# A nanobody against a phage protein

A tyrosine on a loop between helices marked the site on the target, a phage protein. The flanking helices carried isoleucines and a valine among many charged and polar side chains.

Target sequence: MELKDFTEKEQEQINQGLSTAEISDKEAAKKILALVPEEWIKRIPFFVRGHATTKTVERVAKQYPELYAVAKQQGELPDKEREELRVIMTSIFEEKMNKHKIK

Starting nanobody sequence: EVQLVESGGGVVQPGGSLRLSCAASGFLSSVDPLYWYRQAAGIERELIASIVGSTIIRYADSVKGRFTISRDNSENTMYLQMNSLRAEDTGLYYCVKSEYYYPNRPPDDADAHWGQGTLVTVSS

All structures and outcomes here were computed rather than measured, with each change judged by its predicted interface. Residues are numbered sequentially along each chain, not by an antibody scheme.

At the start, that tyrosine, target Y64, met all three binding loops of the nanobody, through V31 in CDR1, V52 in CDR2 and Y101 in CDR3.

Variant 1. Put simply, V31Q in CDR1 was predicted to make the binder stick far less tightly. The valine had rested against target I88 and I92 while its backbone hydrogen-bonded to target Y64. With glutamine, the binder could not be placed reliably, perhaps because a polar amide was a poor match for those oily side chains.

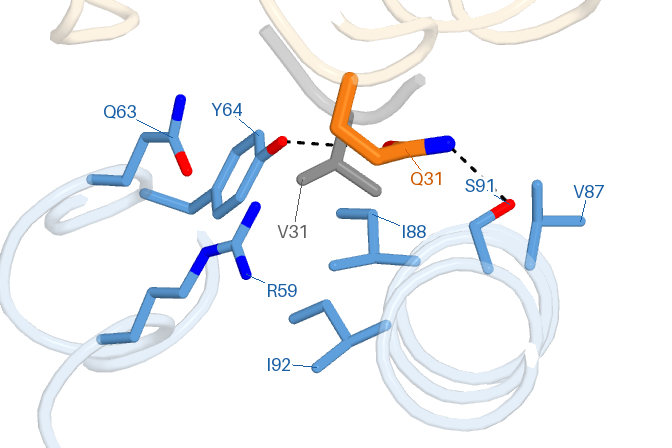
Binder V31Q near target Y64, I88 and I92, with the old side chain gray, the new one orange and target residues blue. Each close-up shows one of several predicted models, with close polar atoms joined by dashes; the description keeps to bonds found in a majority of the models.

Variant 2. Grafting E99P and P103A onto CDR3 of the starting design improved its predicted grip. Position 99 kept its backbone hydrogen bond to target Q63, and A103 made one to target E66, which the proline had only grazed. Unlike proline, alanine has a backbone NH to donate, a plausible source of the gain, although neither substitution was tried alone. Both were carried forward.

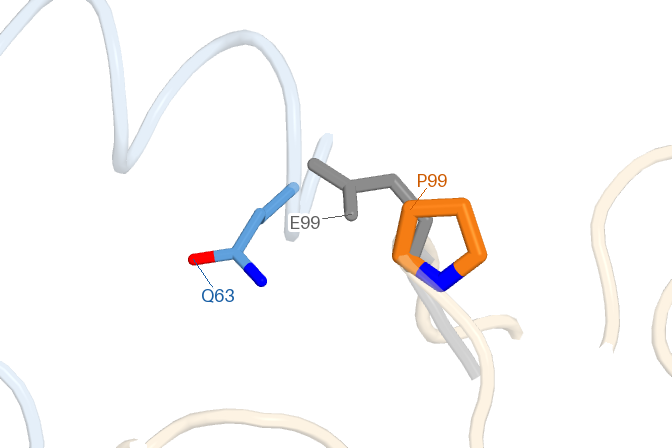
Binder E99P beside target Q63.

Variant 3. Given V52P in CDR2 and Y102R in CDR3, the model expected weaker binding than for the best design so far. P52 stayed against target Y64 and added a backbone hydrogen bond to it, but R102 touched only target E66, where tyrosine had also covered P65. Elsewhere, binder I56 left target V87, P99 lost its bond to target Q63, and Y100 shifted from target K62 to Q63. Either substitution might have unsettled the loops.

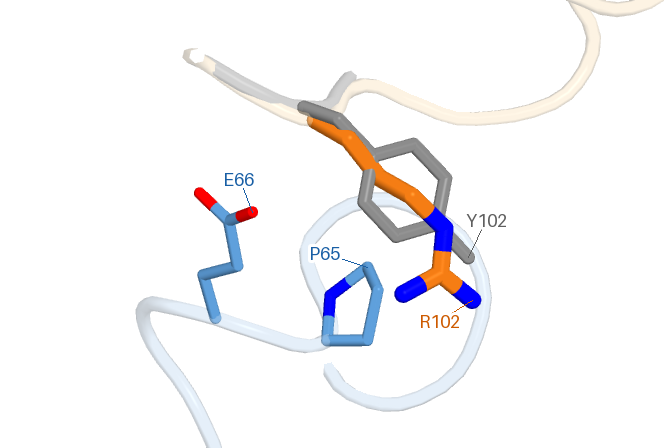
Binder Y102R beside target P65 and E66.

Variant 4. The binder was changed by Y100R, Y101G and Y102D in CDR3, and what followed was a severe predicted impairment. These tyrosines had lain along target K62, Y64, P65 and E66, with Y101 bonded backbone to backbone with target Q63. No dependable bound arrangement remained. Removing the rings probably cost both packing surface and loop shape.

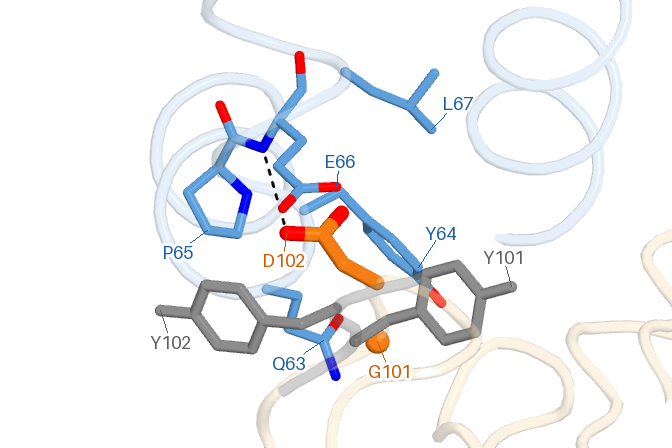
Binder Y102D and Y101G near target Q63, Y64, P65 and E66.

Variant 5. In a word, the prediction for V31L in CDR1 with R58K in CDR2 was neutral, and neither was kept. Leucine preserved the valine's contacts, reached target S91 and added a backbone hydrogen bond to target Q63. K58 gave up the arginine's salt bridge to target E84, but also its closeness to the like-charged target K80. Hydrogen bonds from binder S29 to target R59, and from binder D32 and P99 to target Q63, disappeared, so gains and losses may have cancelled.

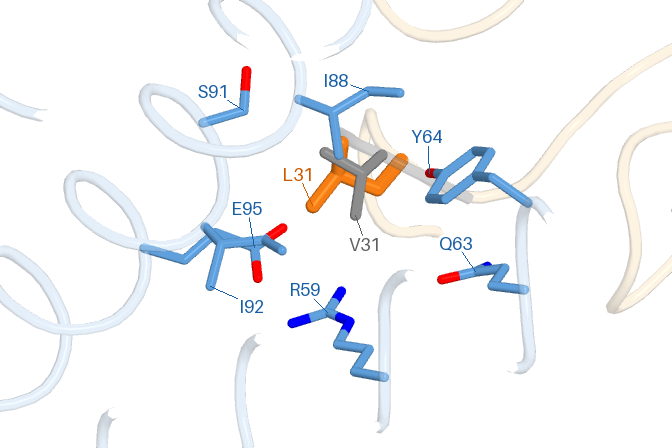
Binder V31L among target Q63, Y64, I88, S91 and I92.

Variant 6. The combination of D32E, T55N and Y102F, one in each loop, was a predicted loss for binding. The longer E32 no longer hydrogen-bonded to target Q63, while N55 settled against target V87, which threonine had hardly reached. F102 covered target P65 and E66 as tyrosine had. The missing hydrogen bond was the most visible suspect, though it was not isolated.

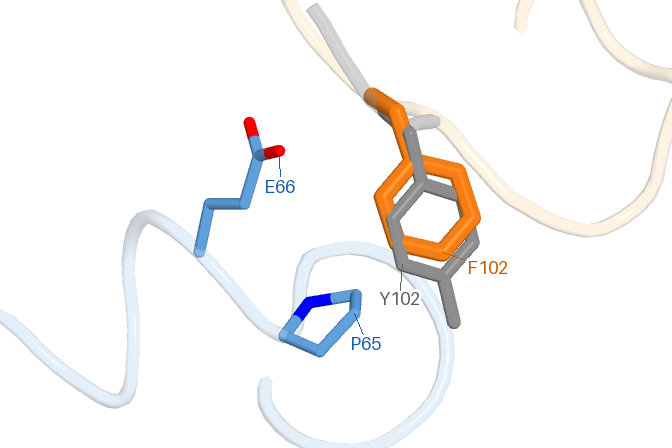
Binder Y102F beside target P65 and E66.

Variant 7. Put simply, G53V in CDR2 made the binder stick more tightly in the model. Glycine had made no lasting contact, whereas valine lay against target V87 and S91, although binder I56 lost touch with V87. A small nonpolar side chain apparently filled unused space along the helix. The substitution joined the best design so far.

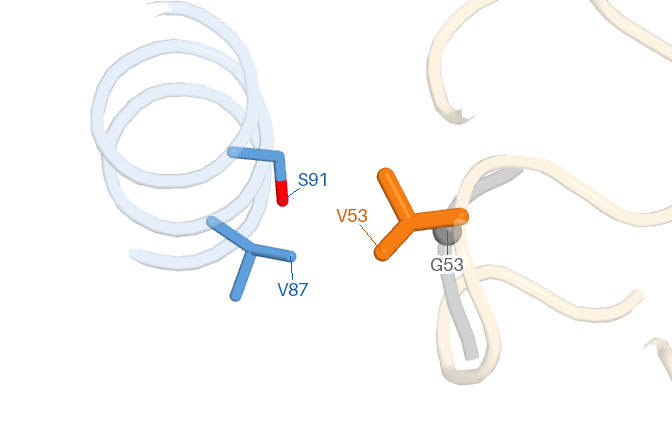
Binder G53V beside target V87 and S91.

Variant 8. Grafting Y101S onto CDR3 of the best design so far loosened its predicted grip. Serine kept both the backbone pairing with target Q63 and contact with target Y64, but binder A103 lost its hydrogen bond to target E66. The ring may have offered fuller packing and helped hold the neighboring backbone in place.

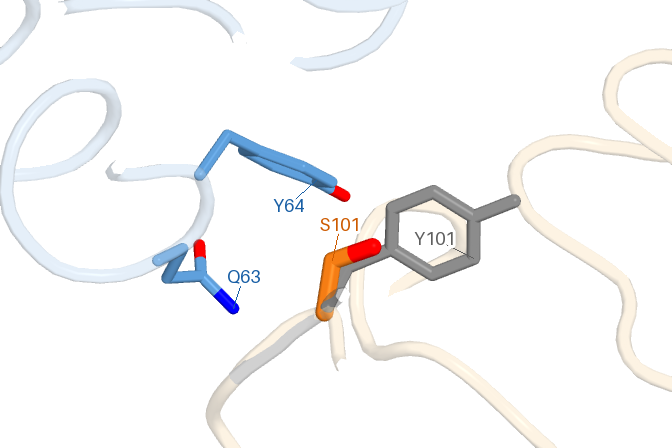
Binder Y101S beside target Q63 and Y64.

Variant 9. Given D32V in CDR1 and Y100D in CDR3, the model expected greatly diminished binding. D32 had hydrogen-bonded to target Q63 and Y100 had leaned on target K62, but the variant found no convincing position on the target. Valine's side chain cannot hydrogen-bond, and aspartate offers little surface to a lysine's hydrocarbon stem, so either could have contributed.

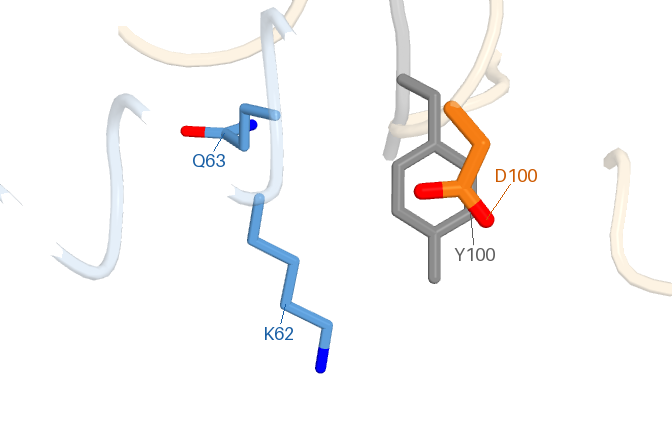
Binder Y100D near target K62 and Q63, with the variant laid onto the earlier design's pose.

Variant 10. The binder received S29W and V31Q in CDR1 and A103R in CDR3, and predicted binding was badly impaired. W29 replaced hydrogen bonds to target R59 and E95 with packing. Q31 still met target Y64 and I92, but traded target I88 for R59. R103 kept its backbone bond and formed salt bridges to target E81 and E84, close to the positive K80, while binder S30 gained hydrogen bonds to target S91 and E95. These additions did not compensate, consistent with the poor showing of V31Q alone.

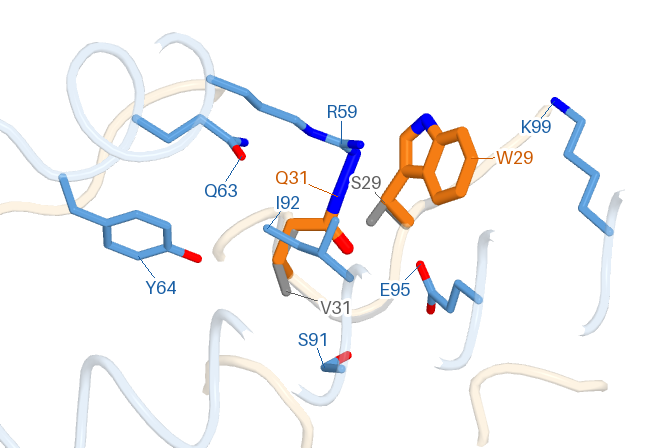
Binder V31Q and S29W near target R59, Y64, I92 and E95.

Variant 11. Summed up in a word, R58Q in CDR2 with A103K in CDR3 was neutral in the model. Q58 made no consistent contact, while K103 kept the backbone bond to target E66 and took over both the salt bridge to target E84 and the proximity to target K80. The positive charge seemed simply to have moved between loops. Neither substitution was kept.

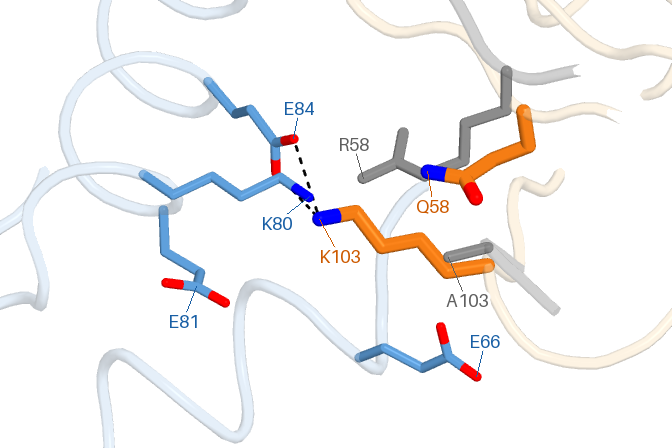
Binder A103K and R58Q near target E66, K80, E81 and E84.

Variant 12. F27V with V31F, both in CDR1, was a loss for computed binding. V27 fell short of target E95, which phenylalanine had touched. F31 met target R59, S91 and I92, with backbone bonds to target Q63 and Y64, but left target I88. Binder S29 also lost its hydrogen bonds, and V53 came away from target V87. The ring at 31 may have been too bulky, though F27V could have shared the blame.

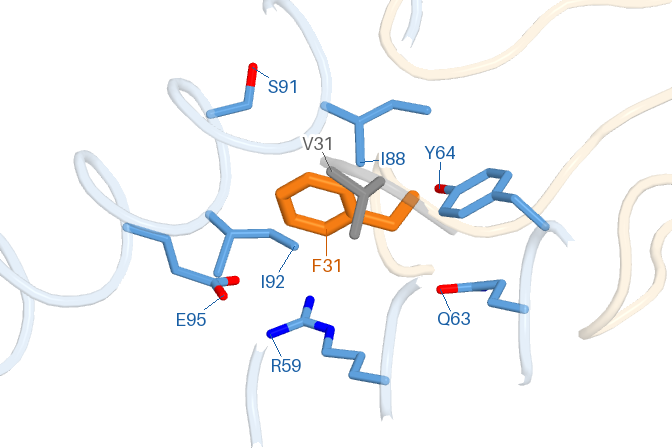
Binder V31F among target R59, Y64, I88, S91 and I92.

Variant 13. Put simply, I56L and R58K in CDR2, with A103P in CDR3, were predicted to make the binder stick less tightly. L56 touched target E84 and I88 as isoleucine had. K58 lost the salt bridge to target E84 yet stayed near target K80, and the restored proline removed the backbone bond to target E66. This fitted the reading of variant 2 without proving it.

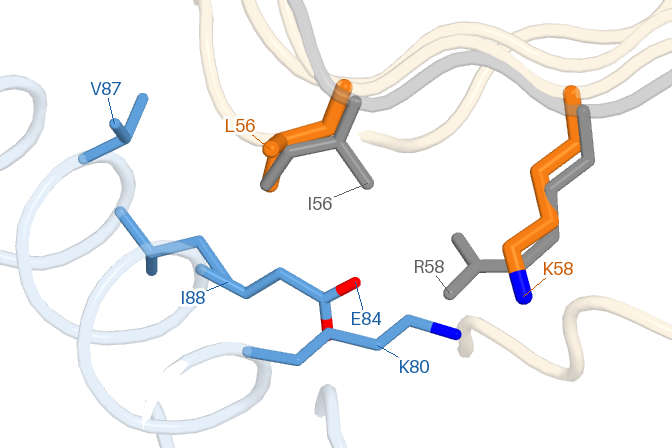
Binder I56L and R58K near target K80, E84, V87 and I88.

Variant 14. Grafting P99L onto CDR3 of the best design so far left its modelled grip about the same. Leucine made the same backbone hydrogen bond to target Q63 as proline and glutamate had, suggesting that the side chain mattered little here. Proline stayed.

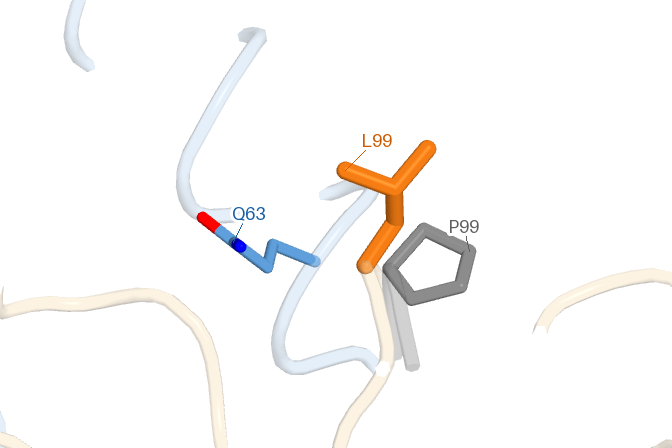
Binder P99L beside target Q63.

Variant 15. Given V52Q in CDR2, the model expected much weaker binding. Both valine and glutamine lay against target Y64, so the contacts did not explain the drop. One possibility was the cost of burying an amide without a hydrogen-bonding partner.

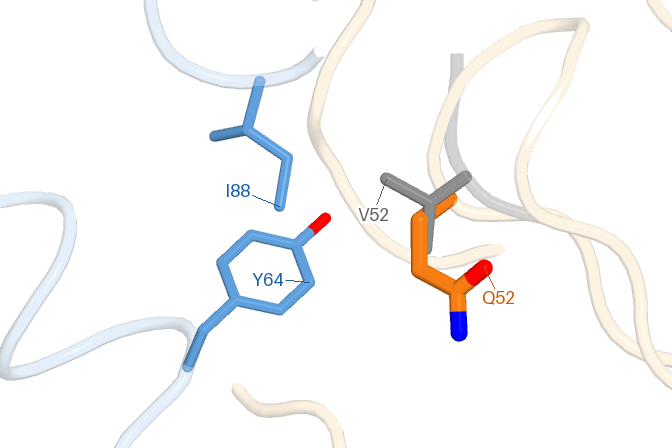
Binder V52Q beside target Y64 and I88.

Variant 16. The binder was changed by N104S, R105G and A110D in CDR3, and what followed was enhanced predicted binding. None of these positions held a stable contact with the target before or after, so the interface offered no direct explanation. Altered loop flexibility or a more negative charge might have helped. All three were carried forward.

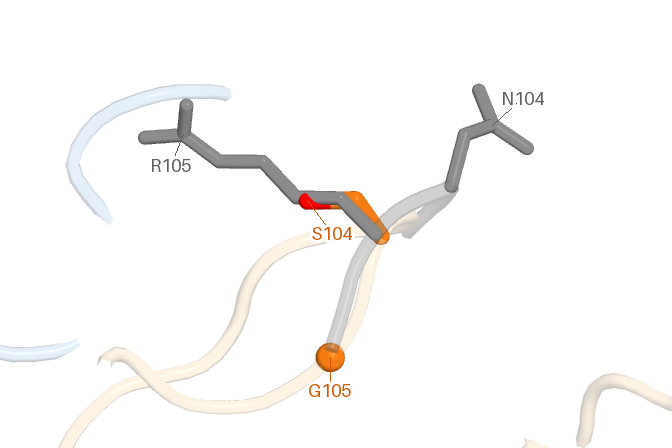
Binder N104S and R105G, with no target residue close enough to be drawn.

Variant 17. In brief, the prediction for V31E in CDR1 with Y102N and A103N in CDR3 was far worse. No trustworthy complex emerged. Glutamate would have brought a charge to target I88 and I92, and N102 lacked the ring that had covered target P65 and E66. Their effects could not be separated from that of replacing A103, the backbone partner of target E66.

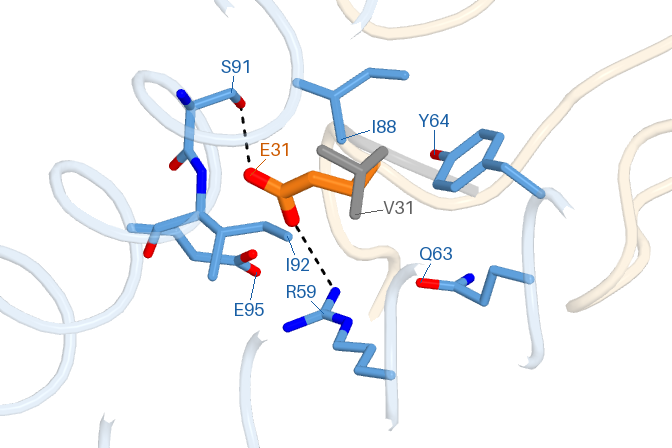
Binder V31E near target Y64, I88 and I92.

The best design overall was variant 16, which carried G53V, E99P, P103A, N104S, R105G and A110D. It was predicted to bind far better than the starting nanobody, and its interface was modelled with confidence.

Final sequence: EVQLVESGGGVVQPGGSLRLSCAASGFLSSVDPLYWYRQAAGIERELIASIVVSTIIRYADSVKGRFTISRDNSENTMYLQMNSLRAEDTGLYYCVKSPYYYASGPPDDDDAHWGQGTLVTVSS

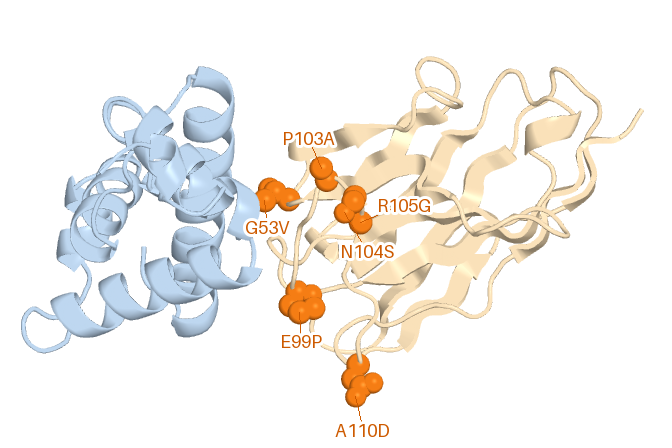
The whole final complex, with the target pale blue, the binder pale orange and the side chains that differ from the start as orange spheres.

Against this target, the predictions favored compact nonpolar side chains over the patch formed by its Y64, V87, I88 and I92. The binder supplied valines at 31, 52 and 53, each supported by a single-substitution variant, with I56 alongside. Along target K62 to E66, they favored binder tyrosines at 100 to 102, with the clearest evidence at 101, and backbone hydrogen bonds from 99, 101 and 103. Position 99 tolerated different side chains, while 103 appeared to suit a residue other than proline. Short polar side chains completed the interface, binder S29 bonding to target R59 and E95 and binder D32 to target Q63. The salt bridge from binder R58 seemed dispensable and was absent from the final model.

The predictions argued most directly against glutamine at binder 31 or 52 and serine at 101. Less certainly, because the substitutions came in groups, they disfavored a charge or a large ring at 31, replacing D32, and stripping the rings from 100 or 102.